Client: The target is a YCII-related domain-containing protein from Acinetobacter: MYIIQLQYQKPLEEVDVYLRDHVKWLKQQFECGHFIAAGRKDPVTGGVLFAKNMPLAELEEILKLDPFQAVAQYDITKLDVGLTHADFENLKGI

The starting binder is a nanobody, numbered sequentially along its chain: EVQLVESGGGLVQAGGSLGLSCSASGLTALFNSMGWYRQAPGKQREFVARIKWTGSINYADTVKGRFTISRDNAKNTVYLQMNSLKPEDTAVYYCSSVLGRDEEYWGQGTLVTVSS

A model of the two together, with the target as the first chain:
């Protein structure tokens, strides 16, 4: 799977301008099954997205459509989950 | 469909405490700001408390130090702990949720009555 870290590059007031459209984009990615989870960082410096395994070029095209491109930087990490708690074995191989 | 459902209203003696909750459905907790407003009979709806999606909290002057807003993002629920209640706190309390600047949703309200 991929871990995508968003780091806000603009004041939160400017990020707020894109929230509606960002949420719309997020919902679309969950509906089509590209994303596993999304979270807000604490403190609020950005967000984290979890995407299913796919070709990296495909993920990059999906992220280009995110309205938060105007206010954030993206850091993509490919994660191969090899060890889990028994209750979270469904994370392996995704 | 966005739905906001308040609970916890009721009758309480002056000086007492009461906790309100509001559960949201059809909304993402990541980016909504949530809050409480109240309306006493014959009065305009007034702001009580807000917790923004950024974590920033604001209170009306009339409730500062007595009321505490909090939220549970996993449950998409906002809470209002009301302490040192006064008869003038008697009102219908409405939950609100805002996404961005324009998309505002309201609950049906819960009645709080503070007896002297």
């Amino acid at each position: 799977m991929y871990i995508i870290q968003l780091q806000y590059q603009k004041p939160l007031e400017e990020v707020d301008v894109y929230l509606r459209d960002h949420v719309k984009w997020l919902k679309q990615q969950f509906e089509c099954g590209h994303f596993i989870a999304a979270g807000r960082k604490d403190p609020v410096t950005g967000g984290v997205l979890f995407a299913k395994n796919m070709p990296l070029a495909e993920l990059e095209e999906i992220l280009k459509l995110d309205p938060f491109q105007a206010v954030a930087q993206y850091d993509i990490t490919k994660l191969d989950v090899g060890l889990t708690h028994a209750d979270f074995e469904n994370l392996k191989g995704i | 469909e966005v739905q906001l459902v308040e609970s916890g209203g009721g009758l309480v003696q002056a000086g007492g405490s009461l906790g309100l909750s509001c559960s949201a459905s059809g909304l993402t907790a990541l980016f909504n700001s949530m809050g409480w407003y109240r309306q006493a009979p014959g009065k305009q709806r007034e702001f009580v408390a807000r917790i923004k999606w950024t974590g920033s909290i604001n209170y009306a002057d009339t409730v500062k130090g007595r009321f505490t807003i909090s939220r549970d993002n996993a449950k998409n629920t906002v809470y209002l702990q009301m302490n040192s209640l006064k008869p003038e706190d008697t009102a219908v309390y409405y939950c609100s949720s805002v996404l961005g600047r324009d998309e505002e949703y309201w609950g049906q309200g819960t009645l709080v009555t503070v007896s002297s």

Where does it sit?

Consultant: On a largely helical surface running from the target's Leu12 to Phe30, together with strand residues Tyr8 and Arg40 and loop residue Val44. The nanobody's CDR1 and CDR2 pack against it with Leu30, Phe31, Trp53 and Thr54, while CDR3 contributes Leu99 and a salt bridge from Glu103 to the target's Arg20. All structures here, and all gains, losses and ties, are computed rather than measured.

Client: What does T28F do in CDR1?

Consultant: It is computed to be neutral, so the starting design stays. Threonine only grazes the target's Val23, whereas phenylalanine lies against Val23, Leu26, Lys27 and Phe30. The binder's Leu30 and Phe31 each give up some packing, which may offset that gain.

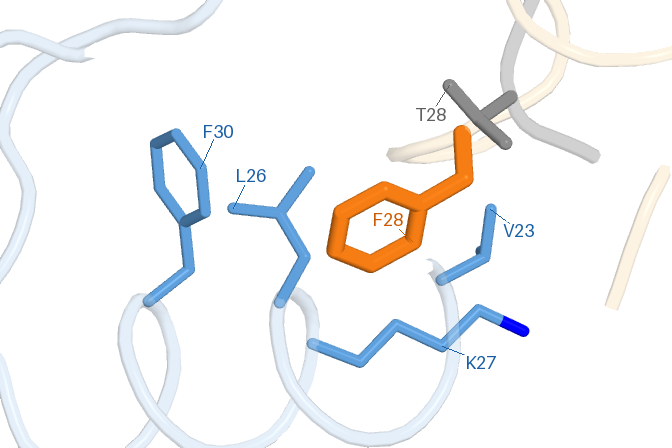
T28F beside the target's Val23, Leu26, Lys27 and Phe30, with the old side chain gray, the new one orange and target residues blue. Here and below, any dashes link polar atoms that lie close in one sampled model; a bond that most other predictions lack is treated as absent in the text.

Client: And L30K, in the same loop?

Consultant: That variant is expected to be a much weaker binder. Leucine packs against the target's Ala38 and Gly39, with a backbone hydrogen bond to Arg40. Lysine yields no reliable pose, perhaps because it brings positive charge near that arginine.

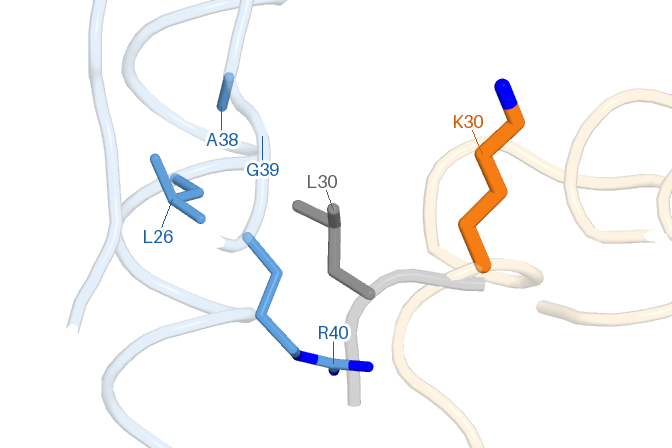
L30K with the target's Leu26, Ala38, Gly39 and Arg40.

Client: What about T28F, T54W and V98L together?

Consultant: The combination is computed to be strongly favorable and becomes the best design so far. In CDR2, Thr54 reaches only the target's Leu12, while tryptophan's broad ring also covers Glu13, Asp16 and Val44. The binder's Phe28 packs as it does alone, and position 98 makes no lasting contact either way. The tryptophan is a plausible contributor, but this variant cannot apportion credit.

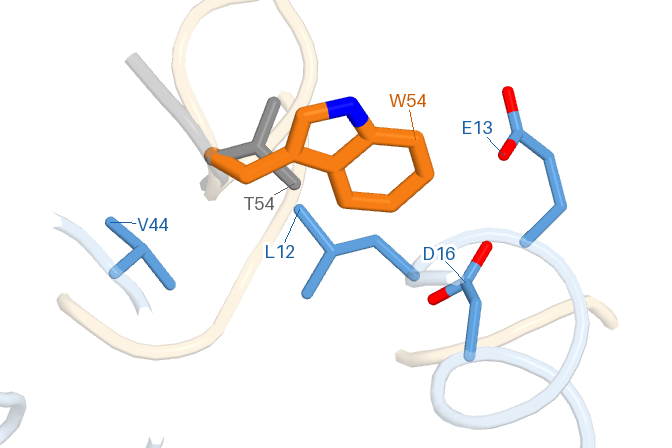
T54W with the target's Leu12, Glu13, Asp16 and Val44.

Client: Building on that, R101V in CDR3?

Consultant: A stronger binder is expected, making this the best design so far, with all four substitutions carried forward. Arginine packs on the target's Val17, and valine packs on both Asp16 and Val17. A compact nonpolar side chain probably fits this helix surface better than a long charged one.

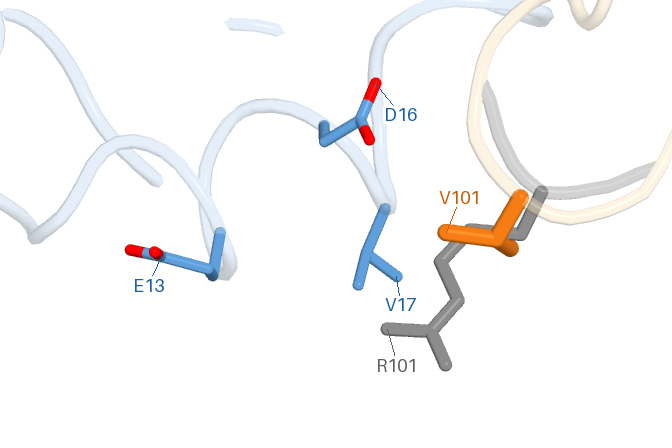
R101V with the target's Glu13, Asp16 and Val17.

Client: How do L27S, F28L and G100N fare?

Consultant: They are computed to be very unfavorable. The binder's Leu28 keeps the target's Val23 and Lys27 but misses Leu26 and Phe30. In CDR3, Asn100 presses on the target's Arg20, and neighboring Leu99 loses Leu19 and Arg20. Position 27 has no stable contact before or after. Either loop could be responsible.

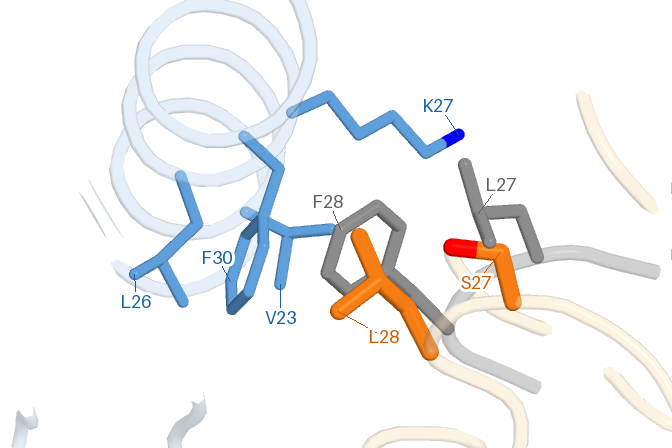
F28L and L27S with the target's Val23, Leu26, Lys27 and Phe30.

Client: What happens with K52S in CDR2?

Consultant: Expect a much weaker binder. Neither lysine nor serine holds a steady contact with the target, so the contacts do not explain this result.

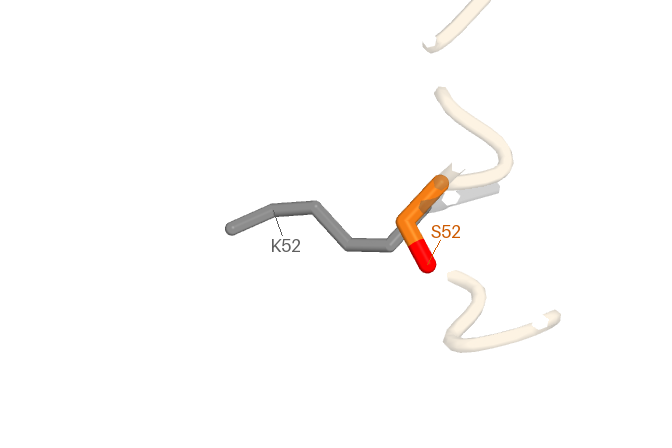
K52S, with no target residue near enough to draw.

Client: Suppose we combine W53Y, V101K and D102Q?

Consultant: That set is computed to be highly unfavorable. The binder's Trp53 packs against the target's Tyr8, Val15, Asp16, Leu19, Arg40 and Val44, and hydrogen-bonds to Asp16. The smaller tyrosine keeps only Leu19, Arg40 and Val44. Lys101 loses the target's Val17, and Gln102 trades a salt bridge to Arg20 for a hydrogen bond and packing. Any of these may contribute.

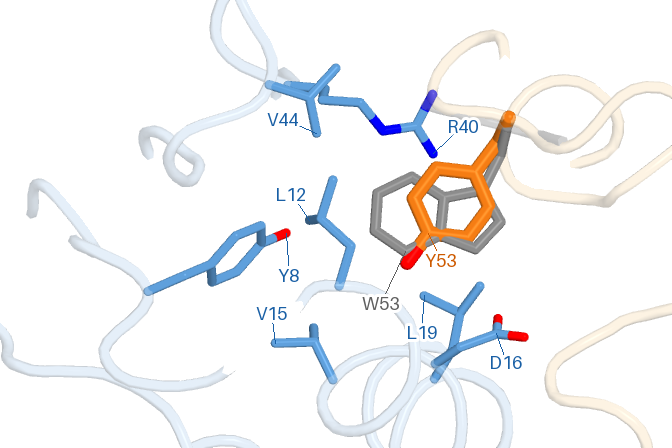
W53Y with the target's Tyr8, Leu12, Val15, Asp16, Leu19, Arg40 and Val44.

Client: And F31L in CDR1?

Consultant: Predicted binding is about the same, so Phe31 stays. Phenylalanine packs on the target's Val23 and Leu26. Leucine keeps Val23 and trades Leu26 for packing and a backbone hydrogen bond at Arg40, apparently an even exchange.

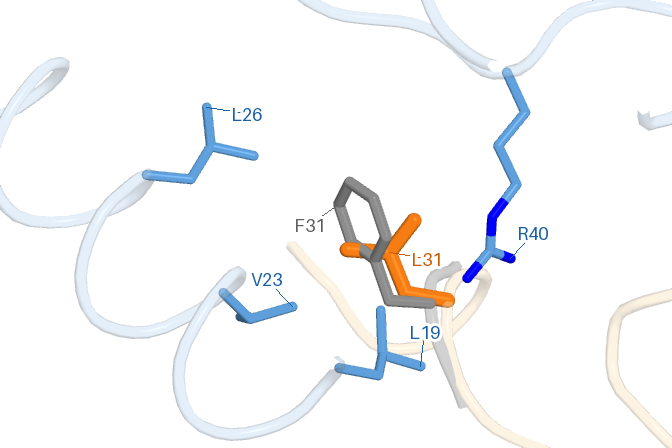
F31L with the target's Leu19, Val23, Leu26 and Arg40.

Client: What about E104R in CDR3?

Consultant: It too is computed to be neutral and is not kept. Neither side chain engages the target steadily, which may be why reversing the charge is tolerated.

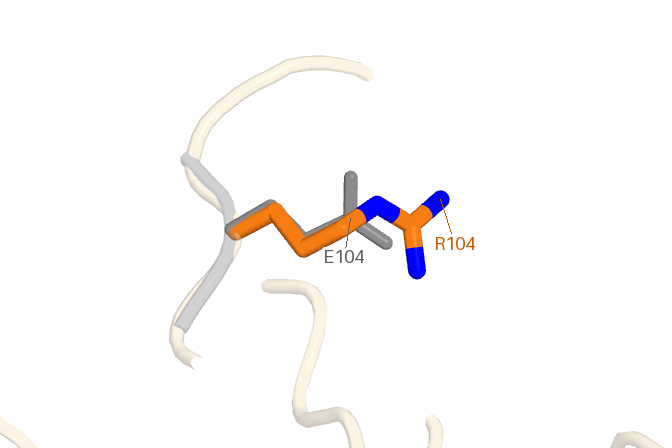
E104R, with no target residue within drawing range.

Client: What of L99V, G100N and D102Y in that loop?

Consultant: This variant is expected to be a far weaker binder. Leu99 spans the target's Leu19, Arg20 and Val23, while the shorter valine reaches only Arg20. Asn100 packs on that arginine, but Tyr102 forfeits the salt bridge to it. The binder's unchanged Val101 also loses its packing, suggesting a disturbance across the loop.

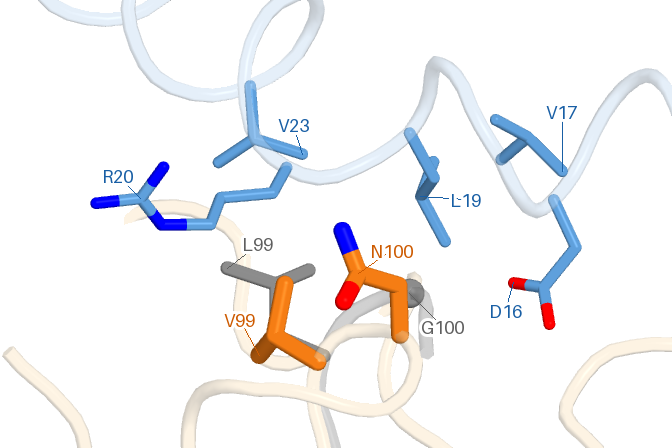
G100N and L99V with the target's Asp16, Val17, Leu19, Arg20 and Val23.

Client: How about L30A, W54R and D102E?

Consultant: Together they are computed to be strongly unfavorable, and no trustworthy pose emerges. The residues replaced supply a backbone hydrogen bond to the target's Arg40, aromatic packing around Leu12 and the salt bridge to Arg20, but the loss cannot be pinned on any one.

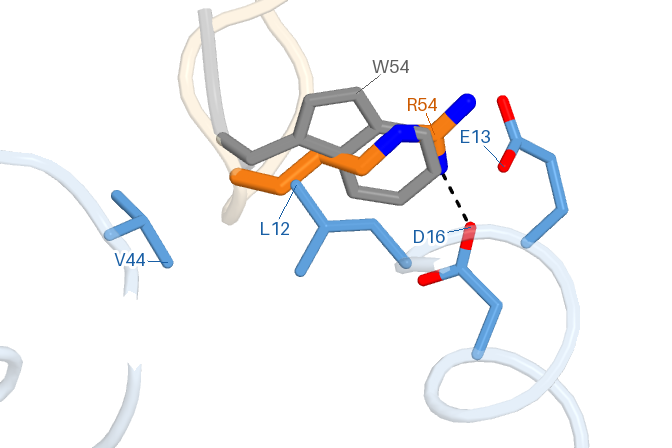
W54R with the target's Leu12, Glu13, Asp16 and Val44.

Client: And L30H alone?

Consultant: No real change is predicted, so Leu30 remains. Histidine keeps the hydrogen bond to the target's Arg40, which uses the binder's backbone. Being mostly uncharged, it may avoid the repulsion suspected for lysine.

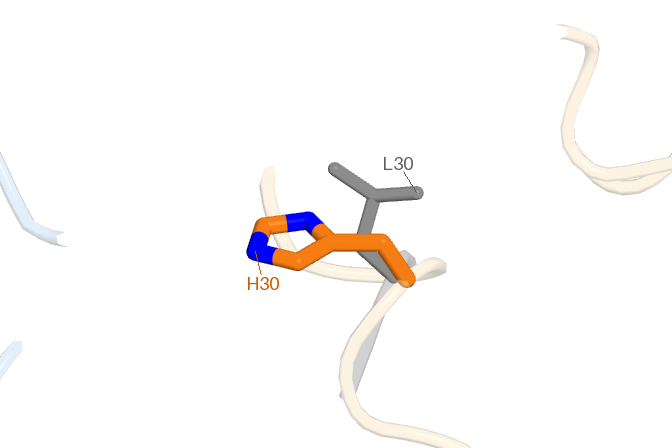
L30H, with no target residue close enough to show.

Client: What do G100R, D102I and E103Y give?

Consultant: A much weaker binder is expected, with no dependable pose. All three original residues lie by the target's Arg20: Gly100 brushes it, Asp102 forms a salt bridge and Glu103 packs against it. Removing both acids while adding an arginine plausibly makes CDR3 repel that positive charge.

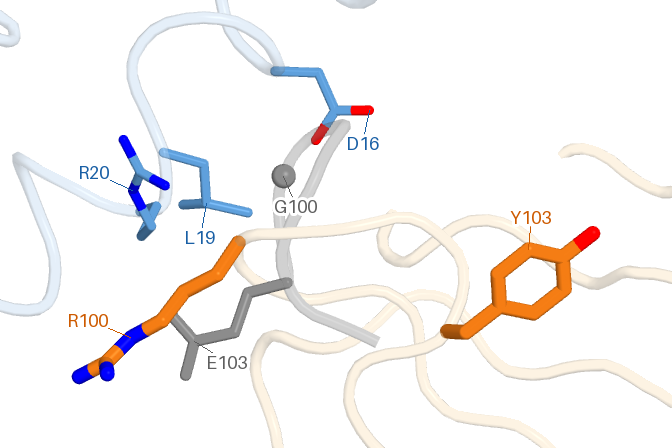
G100R and E103Y, laid onto the earlier design's pose, with the target's Asp16, Leu19 and Arg20.

Client: What about F28V, F31L and W54T?

Consultant: The computed effect is very unfavorable. The binder's Val28 loses the ring's hold on the target, Leu31 makes only a backbone hydrogen bond to Arg40, and Thr54 keeps Leu12 and Asp16 but not Glu13 or Val44. The pose shifts, perhaps because both CDR1 and CDR2 lose bulk.

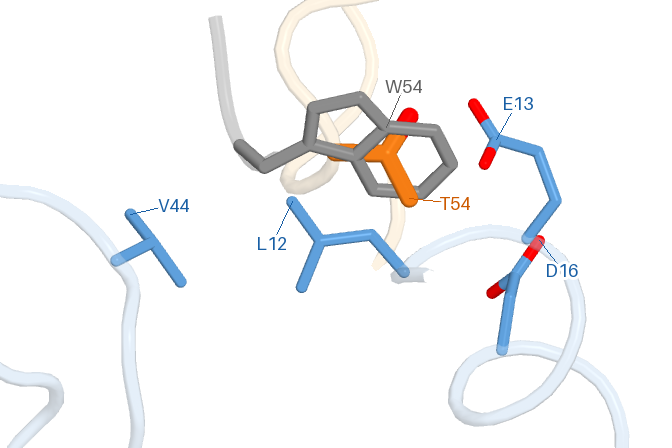
W54T with the target's Leu12, Glu13, Asp16 and Val44.

Client: And F31L and W54T with V101E?

Consultant: This is also expected to be a far weaker binder. Leu31 and Thr54 make the same contacts as in the previous variant. Glu101 packs on the target's Arg20 instead of Asp16 and Val17, possibly pushed away by the aspartate's like charge, and the binder's Leu99 loses Leu19 and Arg20.

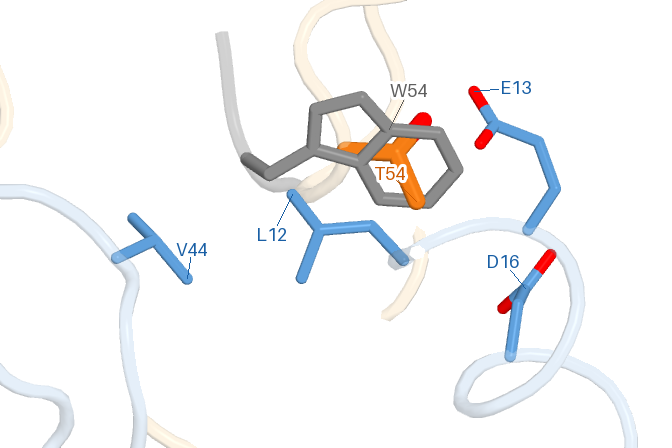
W54T beside the target's Leu12, Glu13, Asp16 and Val44.

Client: And F31L and W54T with G100S?

Consultant: Again the set is computed to be highly unfavorable. Leu31 behaves as it does alone, and Thr54 gains a hydrogen bond to the target's Glu13 but misses Val44. Ser100 packs on the target's Arg20 while the binder's Val101 loses its contacts. Since F31L alone is neutral, suspicion falls on the other two.

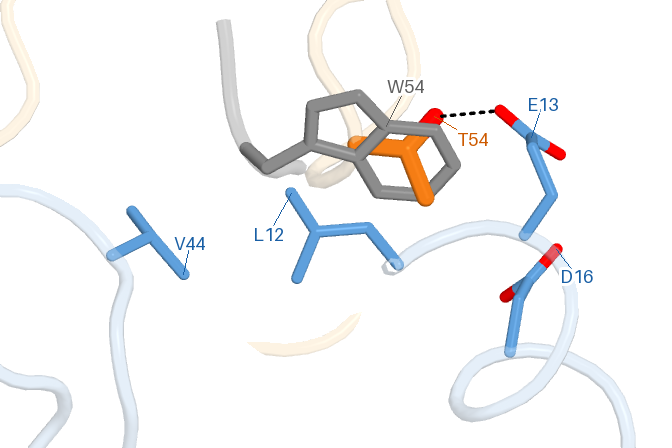
W54T near the target's Leu12, Glu13, Asp16 and Val44.

Client: What does V101S do by itself?

Consultant: It is expected to make a much weaker binder. Valine's packing on the target's Asp16 and Val17 disappears, and serine finds no lasting contact. Compactness alone therefore seems insufficient, and the nonpolar surface probably matters.

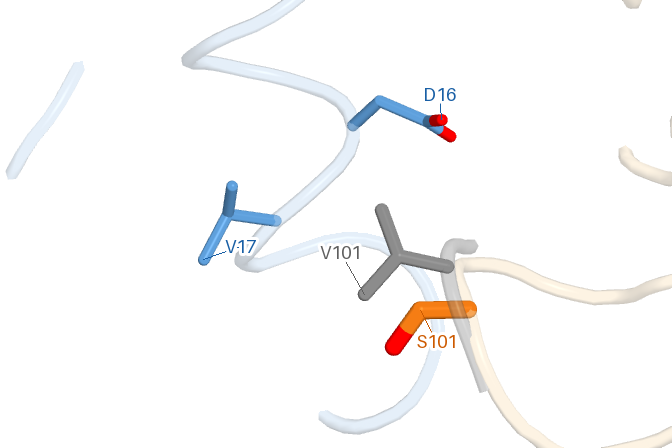
V101S with the target's Asp16 and Val17.

Client: And W54N by itself?

Consultant: That substitution is computed to be strongly unfavorable. Asparagine retains only the target's Leu12, giving up Glu13, Asp16 and Val44, and the binder's Val101 loses Val17. This isolates position 54 and supports the inference that tryptophan's broad packing is important.

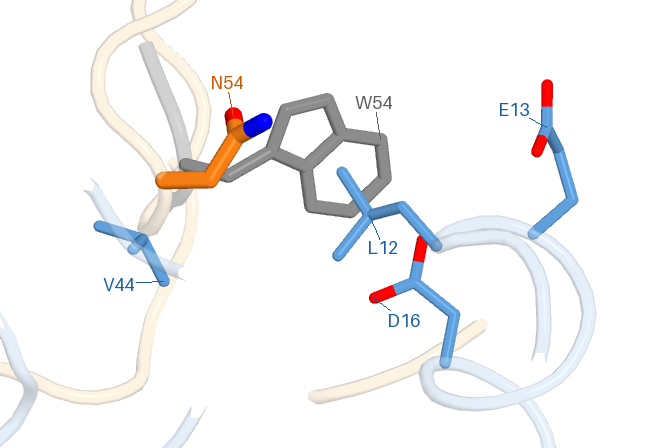
W54N with the target's Leu12, Glu13, Asp16 and Val44.

Client: What about L27W, F28W and G100N?

Consultant: A far weaker binder is expected. The binder's Trp27 newly reaches the target's Phe30, but Trp28 keeps only Val23, so larger rings need not cover more. Asn100 again packs on the target's Arg20, while the binder's Leu99 loses Leu19 and Val23. The effects cannot be separated.

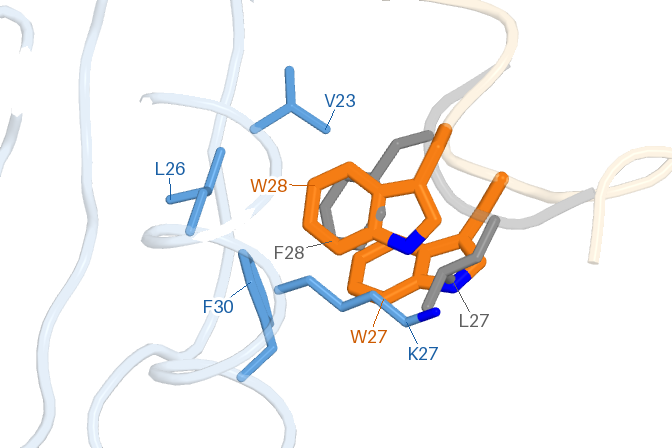
F28W and L27W with the target's Val23, Leu26, Lys27 and Phe30.

Client: Which design comes out best overall?

Consultant: The one carrying T28F, T54W, V98L and R101V. It is expected to be a much stronger binder than the start, with moderate confidence in its modelled interface. Its sequence is: EVQLVESGGGLVQAGGSLGLSCSASGLFALFNSMGWYRQAPGKQREFVARIKWWGSINYADTVKGRFTISRDNAKNTVYLQMNSLKPEDTAVYYCSSLLGVDEEYWGQGTLVTVSS

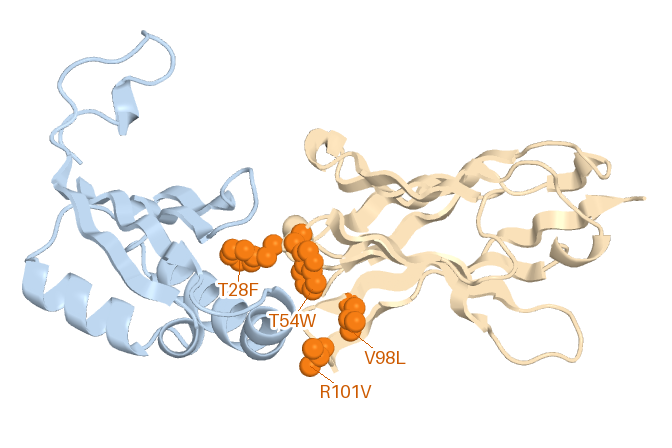
The final complex, with the target pale blue, the binder pale orange and side chains that differ from the start as orange spheres.

Client: So what does this target want from a binder?

Consultant: The predictions favor broad aromatic packing from CDR2, with Trp54 over the target's Leu12, Glu13, Asp16 and Val44, and Trp53 reaching Tyr8, Val15 and Leu19. In CDR3 they favor nonpolar Val101 against the target's Asp16 and Val17, Leu99 across Leu19 to Val23, and acidic Asp102 and Glu103 beside Arg20. In CDR1, Phe28 covers the target's Val23, Leu26, Lys27 and Phe30, although adding it alone is neutral.

The evidence is firmest for binder positions 54 and 101, where single substitutions argue against small polar side chains. Support for Trp53, Leu99 and the acids comes from contacts and combined changes. Gly100 also seems worth keeping, since every variant replacing it fares badly, though always alongside other substitutions. The predictions further disfavor lysine at binder position 30 and serine in place of Lys52, while tolerating His30, Leu31 and Arg104.